The target was the bacterial protein YajA.

Target sequence: MTIENTPENIKKLRKKIGLTQTECGEIFGVGLSTWQKKEAKTHNQLNLSKGEFEYLLLLAGEHPDYVLCKRNSDSGNN

Starting nanobody, numbered sequentially along the chain: QLQLVETGGGLVKPGGSLRLSCVVSGFRLFSPRMAWVRQAPGKELEWVSSIVDLLDIIYYEDSVKGRFTISTDNAKNTLYLQMSSLKPEDTAVYYCARIEYTDDSPSDYELHWGQGTQVTVSS

This is the structural model for those sequences.
């Protein structure tokens, strides 16, 4: 079953990764208030774009087809 | 199922170094927020450091900044804490943990953690 692009699922995926709403805003290039609206079920609801939602699925390890890997495993800590 | 096993603790003199390891099974490290937490005798649980590896989001408690380094090795599914310039105040049981938030507040979270490894810093 594919996870749908809904406010409830966006919130669940963020929580699964262990990110705050502020951190998601920074990652996706929006302010806190804008991110909160993406997780709220209201008339003014702003869903994630398809690309944004695909990225969120990849970050959470929930993407049905692909996994994220870091380029070169030895490029970690600084 | 989900297992986190900490190793690498021990007795060390002030100024010394230790590297803690946490081998994880049941999930892959790169996506969830992982943390090292510690508890000294008679004290509350203290956050030491956390990481979301894929996003390079790293946090350090102020008292350990510049002395401790959190890192991962995805091939071994292992989380590390490199500790240097150890002080008696660092004496505690250190736990590896996975964090999941349980609602909208960042203060409402669940820890999935291992048995811990003792670090004792003494002359």
């Amino acid at each position: 079953m594919t996870i749908e692009n809904t406010p409830e699922n966006i919130k669940k995926l963020r929580k699964k990764i262990g990110l705050t709403q502020t951190e998601c805003g920074e990652i996706f290039g929006v302010g806190l208030s804008t991110w909160q609206k993406k997780e709220a079920k209201t008339h003014n609801q702003l869903n994630l774009s398809k690309g944004e939602f695909e990225y969120l699925l990849l970050l959470a390890g929930e993407h049905p087809d692909y996994v994220l890997c870091k380029r070169n495993s030895d490029s970690g800590n600084n | 199922q989900l297992q986190l096993v900490e190793t690498g603790g021990g007795l060390v003199k002030p100024g010394g170094s230790l590297r803690l390891s946490c081998v994880v099974s049941g999930f892959r490290l790169f996506s969830p927020r992982m943390a090292w937490v510690r508890q000294a005798p008679g004290k509350e649980l203290e956050w030491v450091s956390s990481i979301v590896d894929l996003l390079d989001i790293i946090y350090y408690e102020d008292s350990v900044k510049g002395r401790f380094t959190i890192s991962t090795d995805n091939a071994k599914n292992t989380l590390y804490l490199q500790m240097s310039s150890l002080k008696p105040e660092d004496t505690a049981v250190y736990y590896c943990a996975r964090i999941e938030y349980t609602d909208d507040s960042p203060s409402d979270y669940e820890l999935h953690w291992g048995q811990g490894t003792q670090v004792t810093v003494s002359s």

All structures and binding outcomes here are computed predictions, not measurements.

## Variant 1: Asp56Asn

Applied to the starting binder, Asp56Asn in CDR2 was predicted to be neutral for binding. Aspartate had formed a salt bridge with target Lys70, and asparagine hydrogen-bonded to the same residue, suggesting that an uncharged polar partner sufficed. The starting design remained the running best.

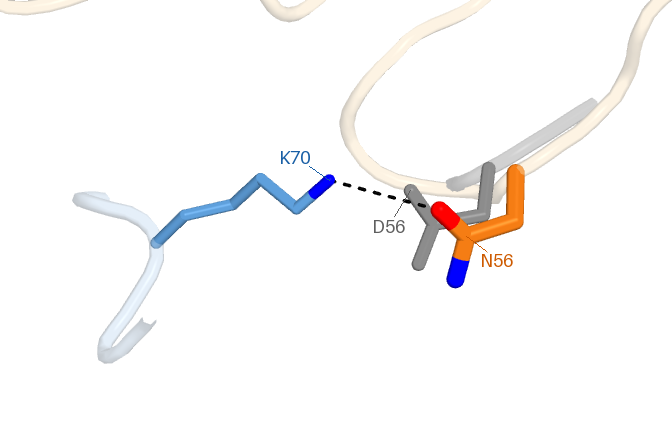
Asp56Asn near target Lys70, with the old side chain in gray, the new one in orange and the target in blue. Here and below, any dashes link polar atoms that lie close in one sampled model; the description keeps to bonds found in a majority of the models.

## Variant 2: Arg33Gln, Arg98Gln and Asp103Glu

Predicted binding by the variant combining Arg33Gln, Arg98Gln and Asp103Glu trailed that of the running best. In CDR1, Arg33 had hydrogen-bonded to the backbone of target Ile17 and Gly18 and formed a salt bridge with Glu23. In CDR3, Arg98 and Asp103 had only grazed target Lys16 and Lys15, respectively. Losing Arg33 was the likeliest cause, but it was not tested alone, and the discarded variant could not be placed reliably on the target.

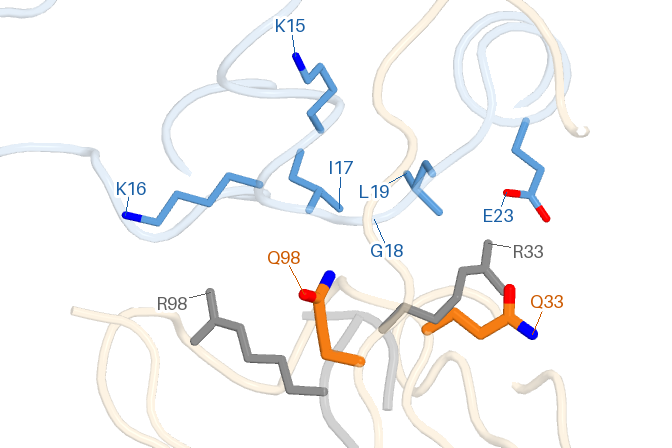
Arg33Gln and Arg98Gln, with target Lys15 through Leu19 and Glu23.

## Variant 3: Tyr101Val

With Tyr101Val in CDR3, computed affinity was essentially unchanged. Tyrosine had rested against target Gly18 and Leu19, whereas the smaller valine reached only Gly18. The Leu19 contact therefore seemed dispensable, and the running best stayed as it was.

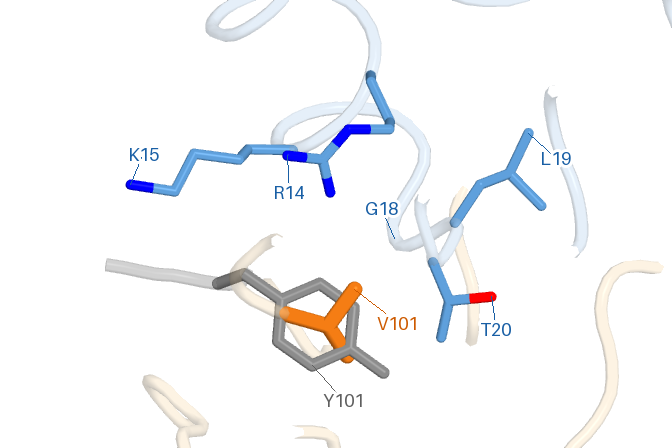
Tyr101Val, with target Arg14, Lys15, Gly18, Leu19 and Thr20.

## Variant 4: Thr102Glu and Asp104Tyr

The prediction for Thr102Glu with Asp104Tyr, both in CDR3, was little change in affinity. Glu102 formed a salt bridge with target Lys15, which threonine had only brushed, while position 104 exchanged its salt bridge with target Lys11 for packing against Gln36. Binder Tyr101 and Asp103 gained polar contacts with target Arg14, but Asp103 also approached the like-charged target Glu39. Gains and losses may have cancelled, and neither substitution was kept.

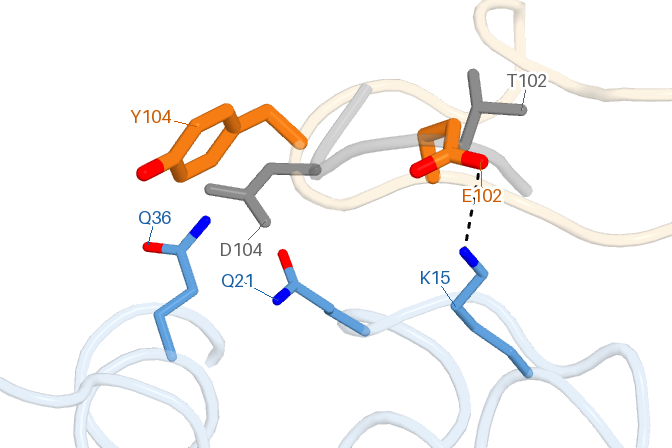
Thr102Glu and Asp104Tyr, with target Lys15, Gln21 and Gln36 and the old binder overlaid on the new pose.

## Variant 5: Leu55Lys

Leu55Lys in CDR2 was predicted to be detrimental to binding. Leucine had nestled against target Leu19, Ile27 and Leu59, a hydrophobic patch where burying a charge would probably be costly. No dependable model of the new complex was available to confirm this, and leucine stayed.

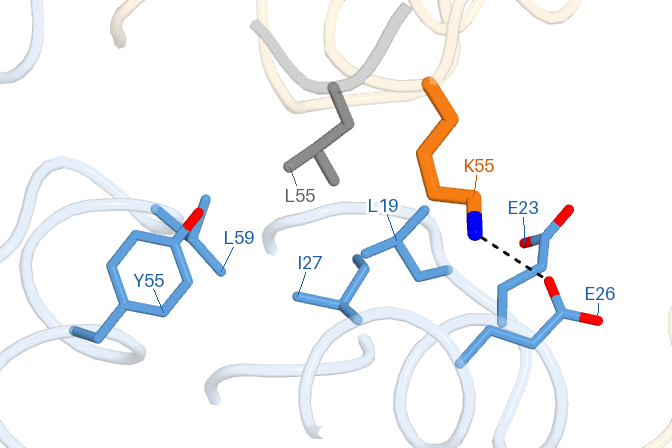
Leu55Lys, with target Leu19, Glu23, Glu26, Ile27, Tyr55 and Leu59.

## Variant 6: Pro32His

Modelled binding by the Pro32His variant surpassed that of the running best. This CDR1 proline had scarcely reached target Lys16 and Ile17. Histidine lay against Lys16, and binder Phe30 gained contact with target Lys70. A longer side chain, or a loop freed from proline's rigidity, may have improved the fit. The substitution was carried forward.

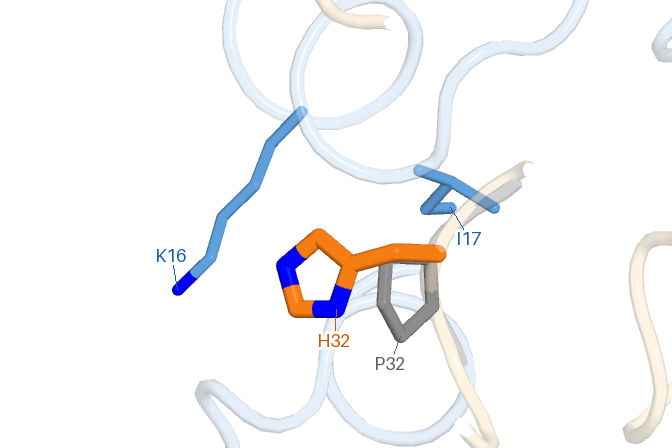
Pro32His, with target Lys16 and Ile17.

## Variant 7: Asp108Asn

Once Asp108Asn was in the sequence, expected affinity was about the same. Neither residue at this CDR3 position engaged the target consistently, which may explain why the charge mattered little. Binder His32 gained a hydrogen bond to the backbone of target Lys16, and binder Asp104 met target Gln21, without evident benefit. Asp108 was retained.

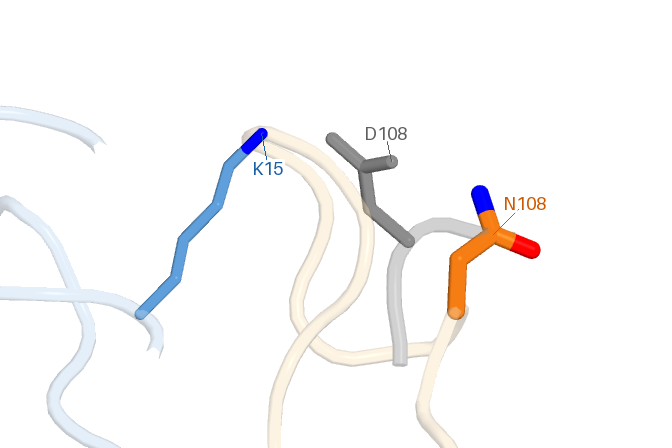
Asp108Asn, with target Lys15.

## Variant 8: Ser31Asn and Asp53Ser

Ser31Asn with Asp53Ser registered as a predicted affinity gain. In CDR1, Ser31 had only skimmed the target, whereas the longer asparagine hydrogen-bonded to the backbone of target Leu59 and leaned on Ala60. In CDR2, position 53 lost its salt bridge with target Lys70 but kept its backbone hydrogen bond to that residue.

Elsewhere, binder His32 gained a hydrogen bond to the backbone of target Lys16, and binder Phe30 lost contact with target Cys69. Asparagine's reach was a plausible explanation, though this variant could not separate the substitutions. Both entered the running best.

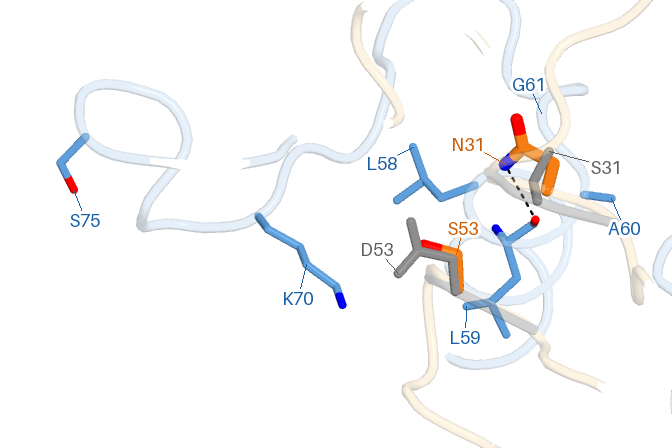
Ser31Asn and Asp53Ser, with target Leu58 through Gly61, Lys70 and Ser75.

## Variant 9: Tyr101Ser

Applied to this binder, Tyr101Ser was predicted to be beneficial, and it was kept. Tyrosine had covered target Gly18, Leu19 and Thr20, while serine made only glancing contact with target Lys15. Binder Asp104 also lost its salt bridge with target Lys11. These losses did not explain the improvement.

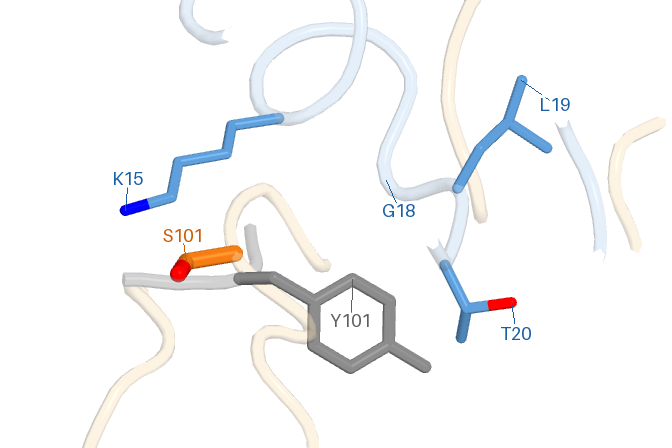
Tyr101Ser, with target Lys15, Gly18, Leu19 and Thr20.

## Variant 10: Ser101Met

Computed binding by the Ser101Met variant resembled that of the running best. Where serine had hardly engaged, methionine made a backbone-to-backbone hydrogen bond with target Lys15 and lay against Lys15 and Gly18. The salt bridge from binder Asp104 to target Lys11 also returned. The added contacts brought no clear advantage, so serine stayed.

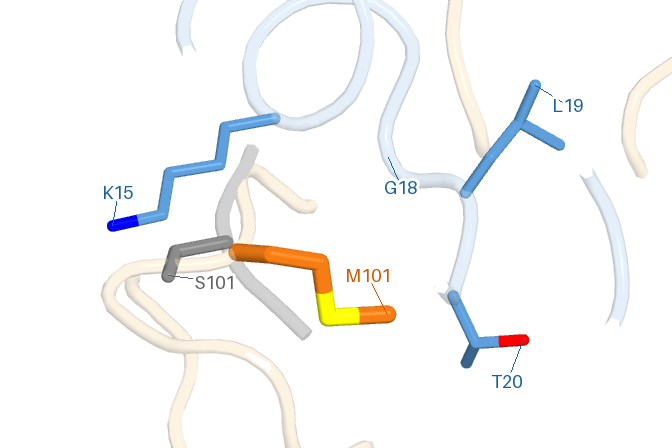
Ser101Met, with target Lys15, Gly18, Leu19 and Thr20.

## Variant 11: Leu54Val

With Leu54Val in CDR2, predicted affinity was higher. Valine preserved leucine's hydrophobic contacts with target Leu59 and Leu68, and binder Val52 newly met target Leu19. The more compact side chain may have let the loop settle better against this nonpolar surface. This variant became the running best.

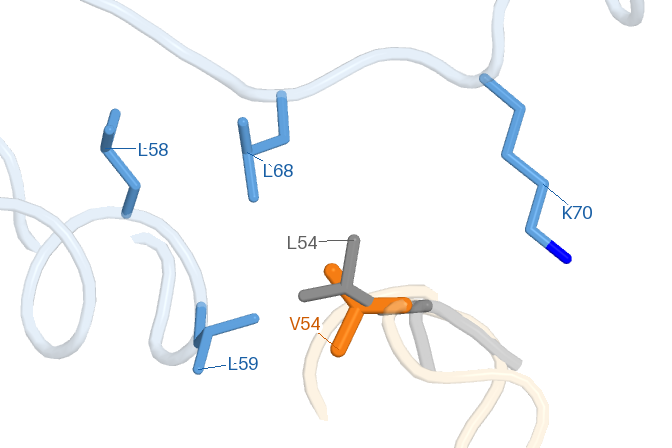
Leu54Val, with target Leu58, Leu59, Leu68 and Lys70.

## Variant 12: Ser53Asp

The prediction for the reversion Ser53Asp was no appreciable change in affinity. Aspartate restored the salt bridge with target Lys70, while the backbone hydrogen bond persisted with either residue. This indifference suggested that Ser31Asn had supplied the gain in variant 8. Ser53 remained.

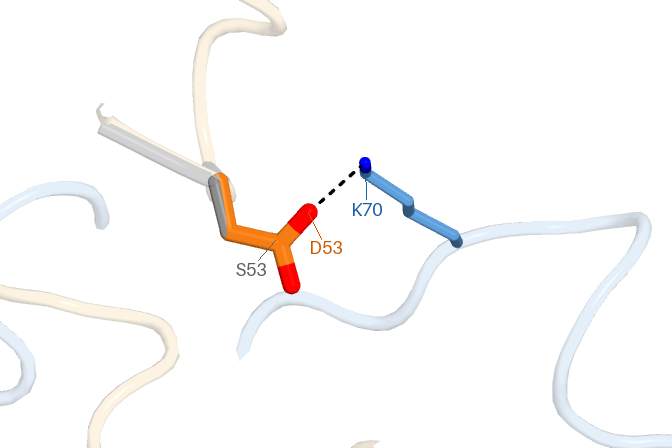
Ser53Asp, with target Lys70.

## Variant 13: Asp104Phe

Asp104Phe was predicted to be neutral for binding. In the running best, aspartate formed a salt bridge with target Arg14 and a hydrogen bond with Gln21, but sat near the negatively charged Glu39. Phenylalanine made no lasting contact. Relief from repulsion may have offset the lost attractions, and the substitution was set aside.

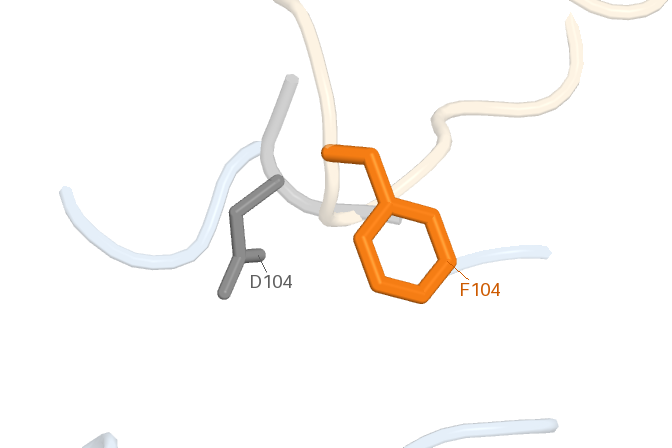
Asp104Phe, with the old binder overlaid on the new pose and no target residue near enough to draw.

## Variant 14: Glu100Thr, Ser101Met and Asp103Gly

Predicted binding by the CDR3 variant combining Glu100Thr, Ser101Met and Asp103Gly surpassed that of the running best. By this stage, Ser101 already touched target Lys15 and shared a backbone hydrogen bond with it. Methionine kept these contacts and added target Gly18. Positions 100 and 103 stayed at the fringe of the interface, while binder Pro106 came to rest on target Thr20.

Because Ser101Met alone had been neutral in an earlier background, the gain may have reflected a combined reshaping of the loop. All three substitutions were carried forward.

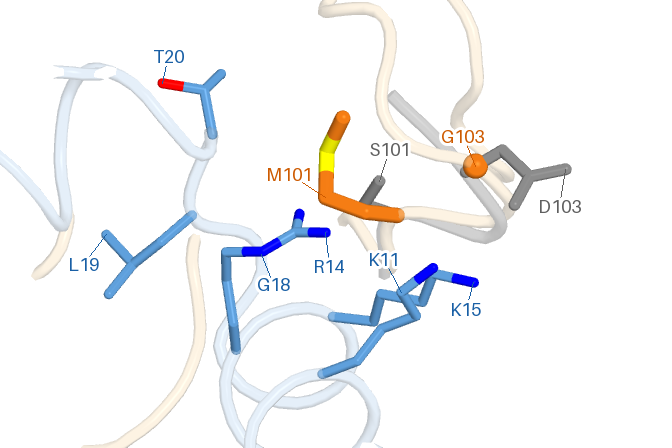
Ser101Met and Asp103Gly, with target Lys11, Arg14, Lys15 and Gly18 through Thr20.

## Variant 15: Thr102Ile

Once Thr102Ile was in CDR3, expected affinity was much the same. Threonine had only brushed target Lys15, and isoleucine formed a backbone hydrogen bond to it. The hydrophobic side chain apparently found nothing useful to cover, and it was not adopted.

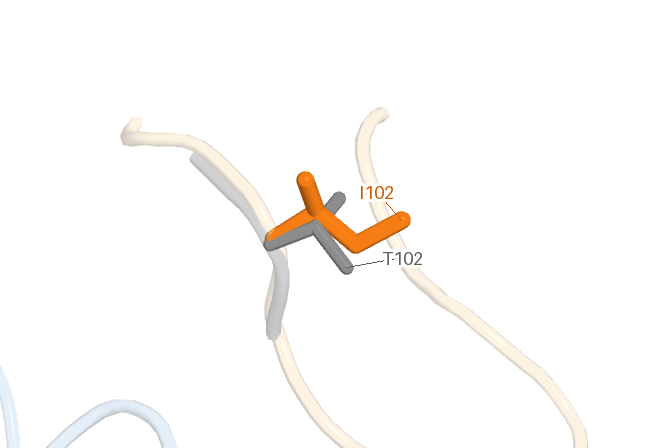
Thr102Ile, with no target residue near enough to draw.

## Variant 16: Leu55Val

Leu55Val registered as neutral for computed affinity. Valine kept leucine's contacts with target Ile27 and Leu59 but fell short of Leu19. Binder Val54 lost contact with target Leu68, while binder Ile57 met target Glu23. The patch seemed to tolerate a smaller hydrophobic residue better than it had lysine. Leu55 stayed.

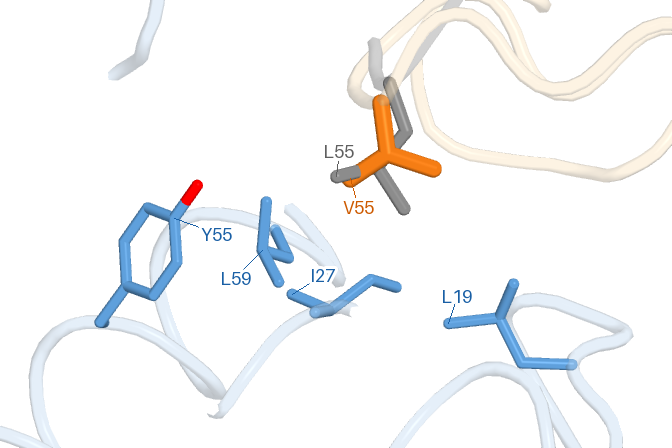
Leu55Val, with target Leu19, Ile27, Tyr55 and Leu59.

## What the predictions favored

Variant 14 was the best overall, with predicted binding far better than that of the start. It carried Ser31Asn, Pro32His, Asp53Ser, Leu54Val, Glu100Thr, Tyr101Met and Asp103Gly, and its interface was modelled with confidence.

Final sequence: QLQLVETGGGLVKPGGSLRLSCVVSGFRLFNHRMAWVRQAPGKELEWVSSIVSVLDIIYYEDSVKGRFTISTDNAKNTLYLQMSSLKPEDTAVYYCARITMTGDSPSDYELHWGQGTQVTVSS

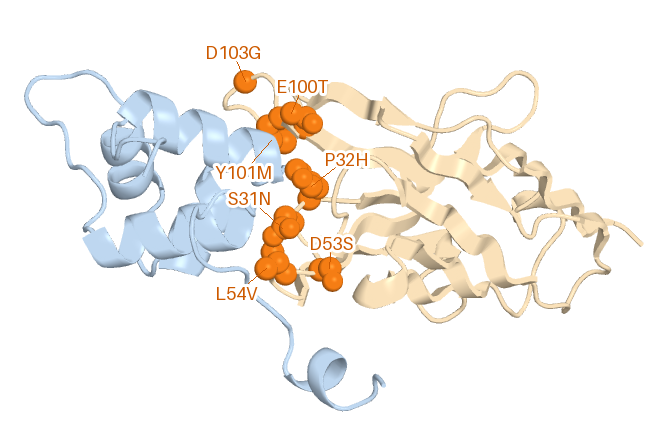
The final complex, with the target in pale blue, the binder in pale orange and side chains that differ from the start as orange spheres.

In CDR1, the predictions favored polar side chains long enough to hydrogen-bond to the target's backbone: Asn31 reached target Leu59, His32 reached target Lys16, and Arg33 engaged target Ile17 and Gly18 while pairing with Glu23. Beside them, binder Phe30 lay against target Leu68 and Lys70.

In CDR2, they favored aliphatic residues at positions 52, 54 and 55, facing target Leu19, Ile27, Leu59 and Leu68. Valine was preferred to leucine at binder position 54, and either served at 55.

CDR3 was more permissive. Serine outperformed tyrosine at position 101, and the best loop combined Thr100, Met101 and Gly103. Individual salt bridges from binder positions 53, 56 and 104 appeared optional. The changes to avoid were placing a charge such as lysine's at position 55 and, less certainly, removing Arg33.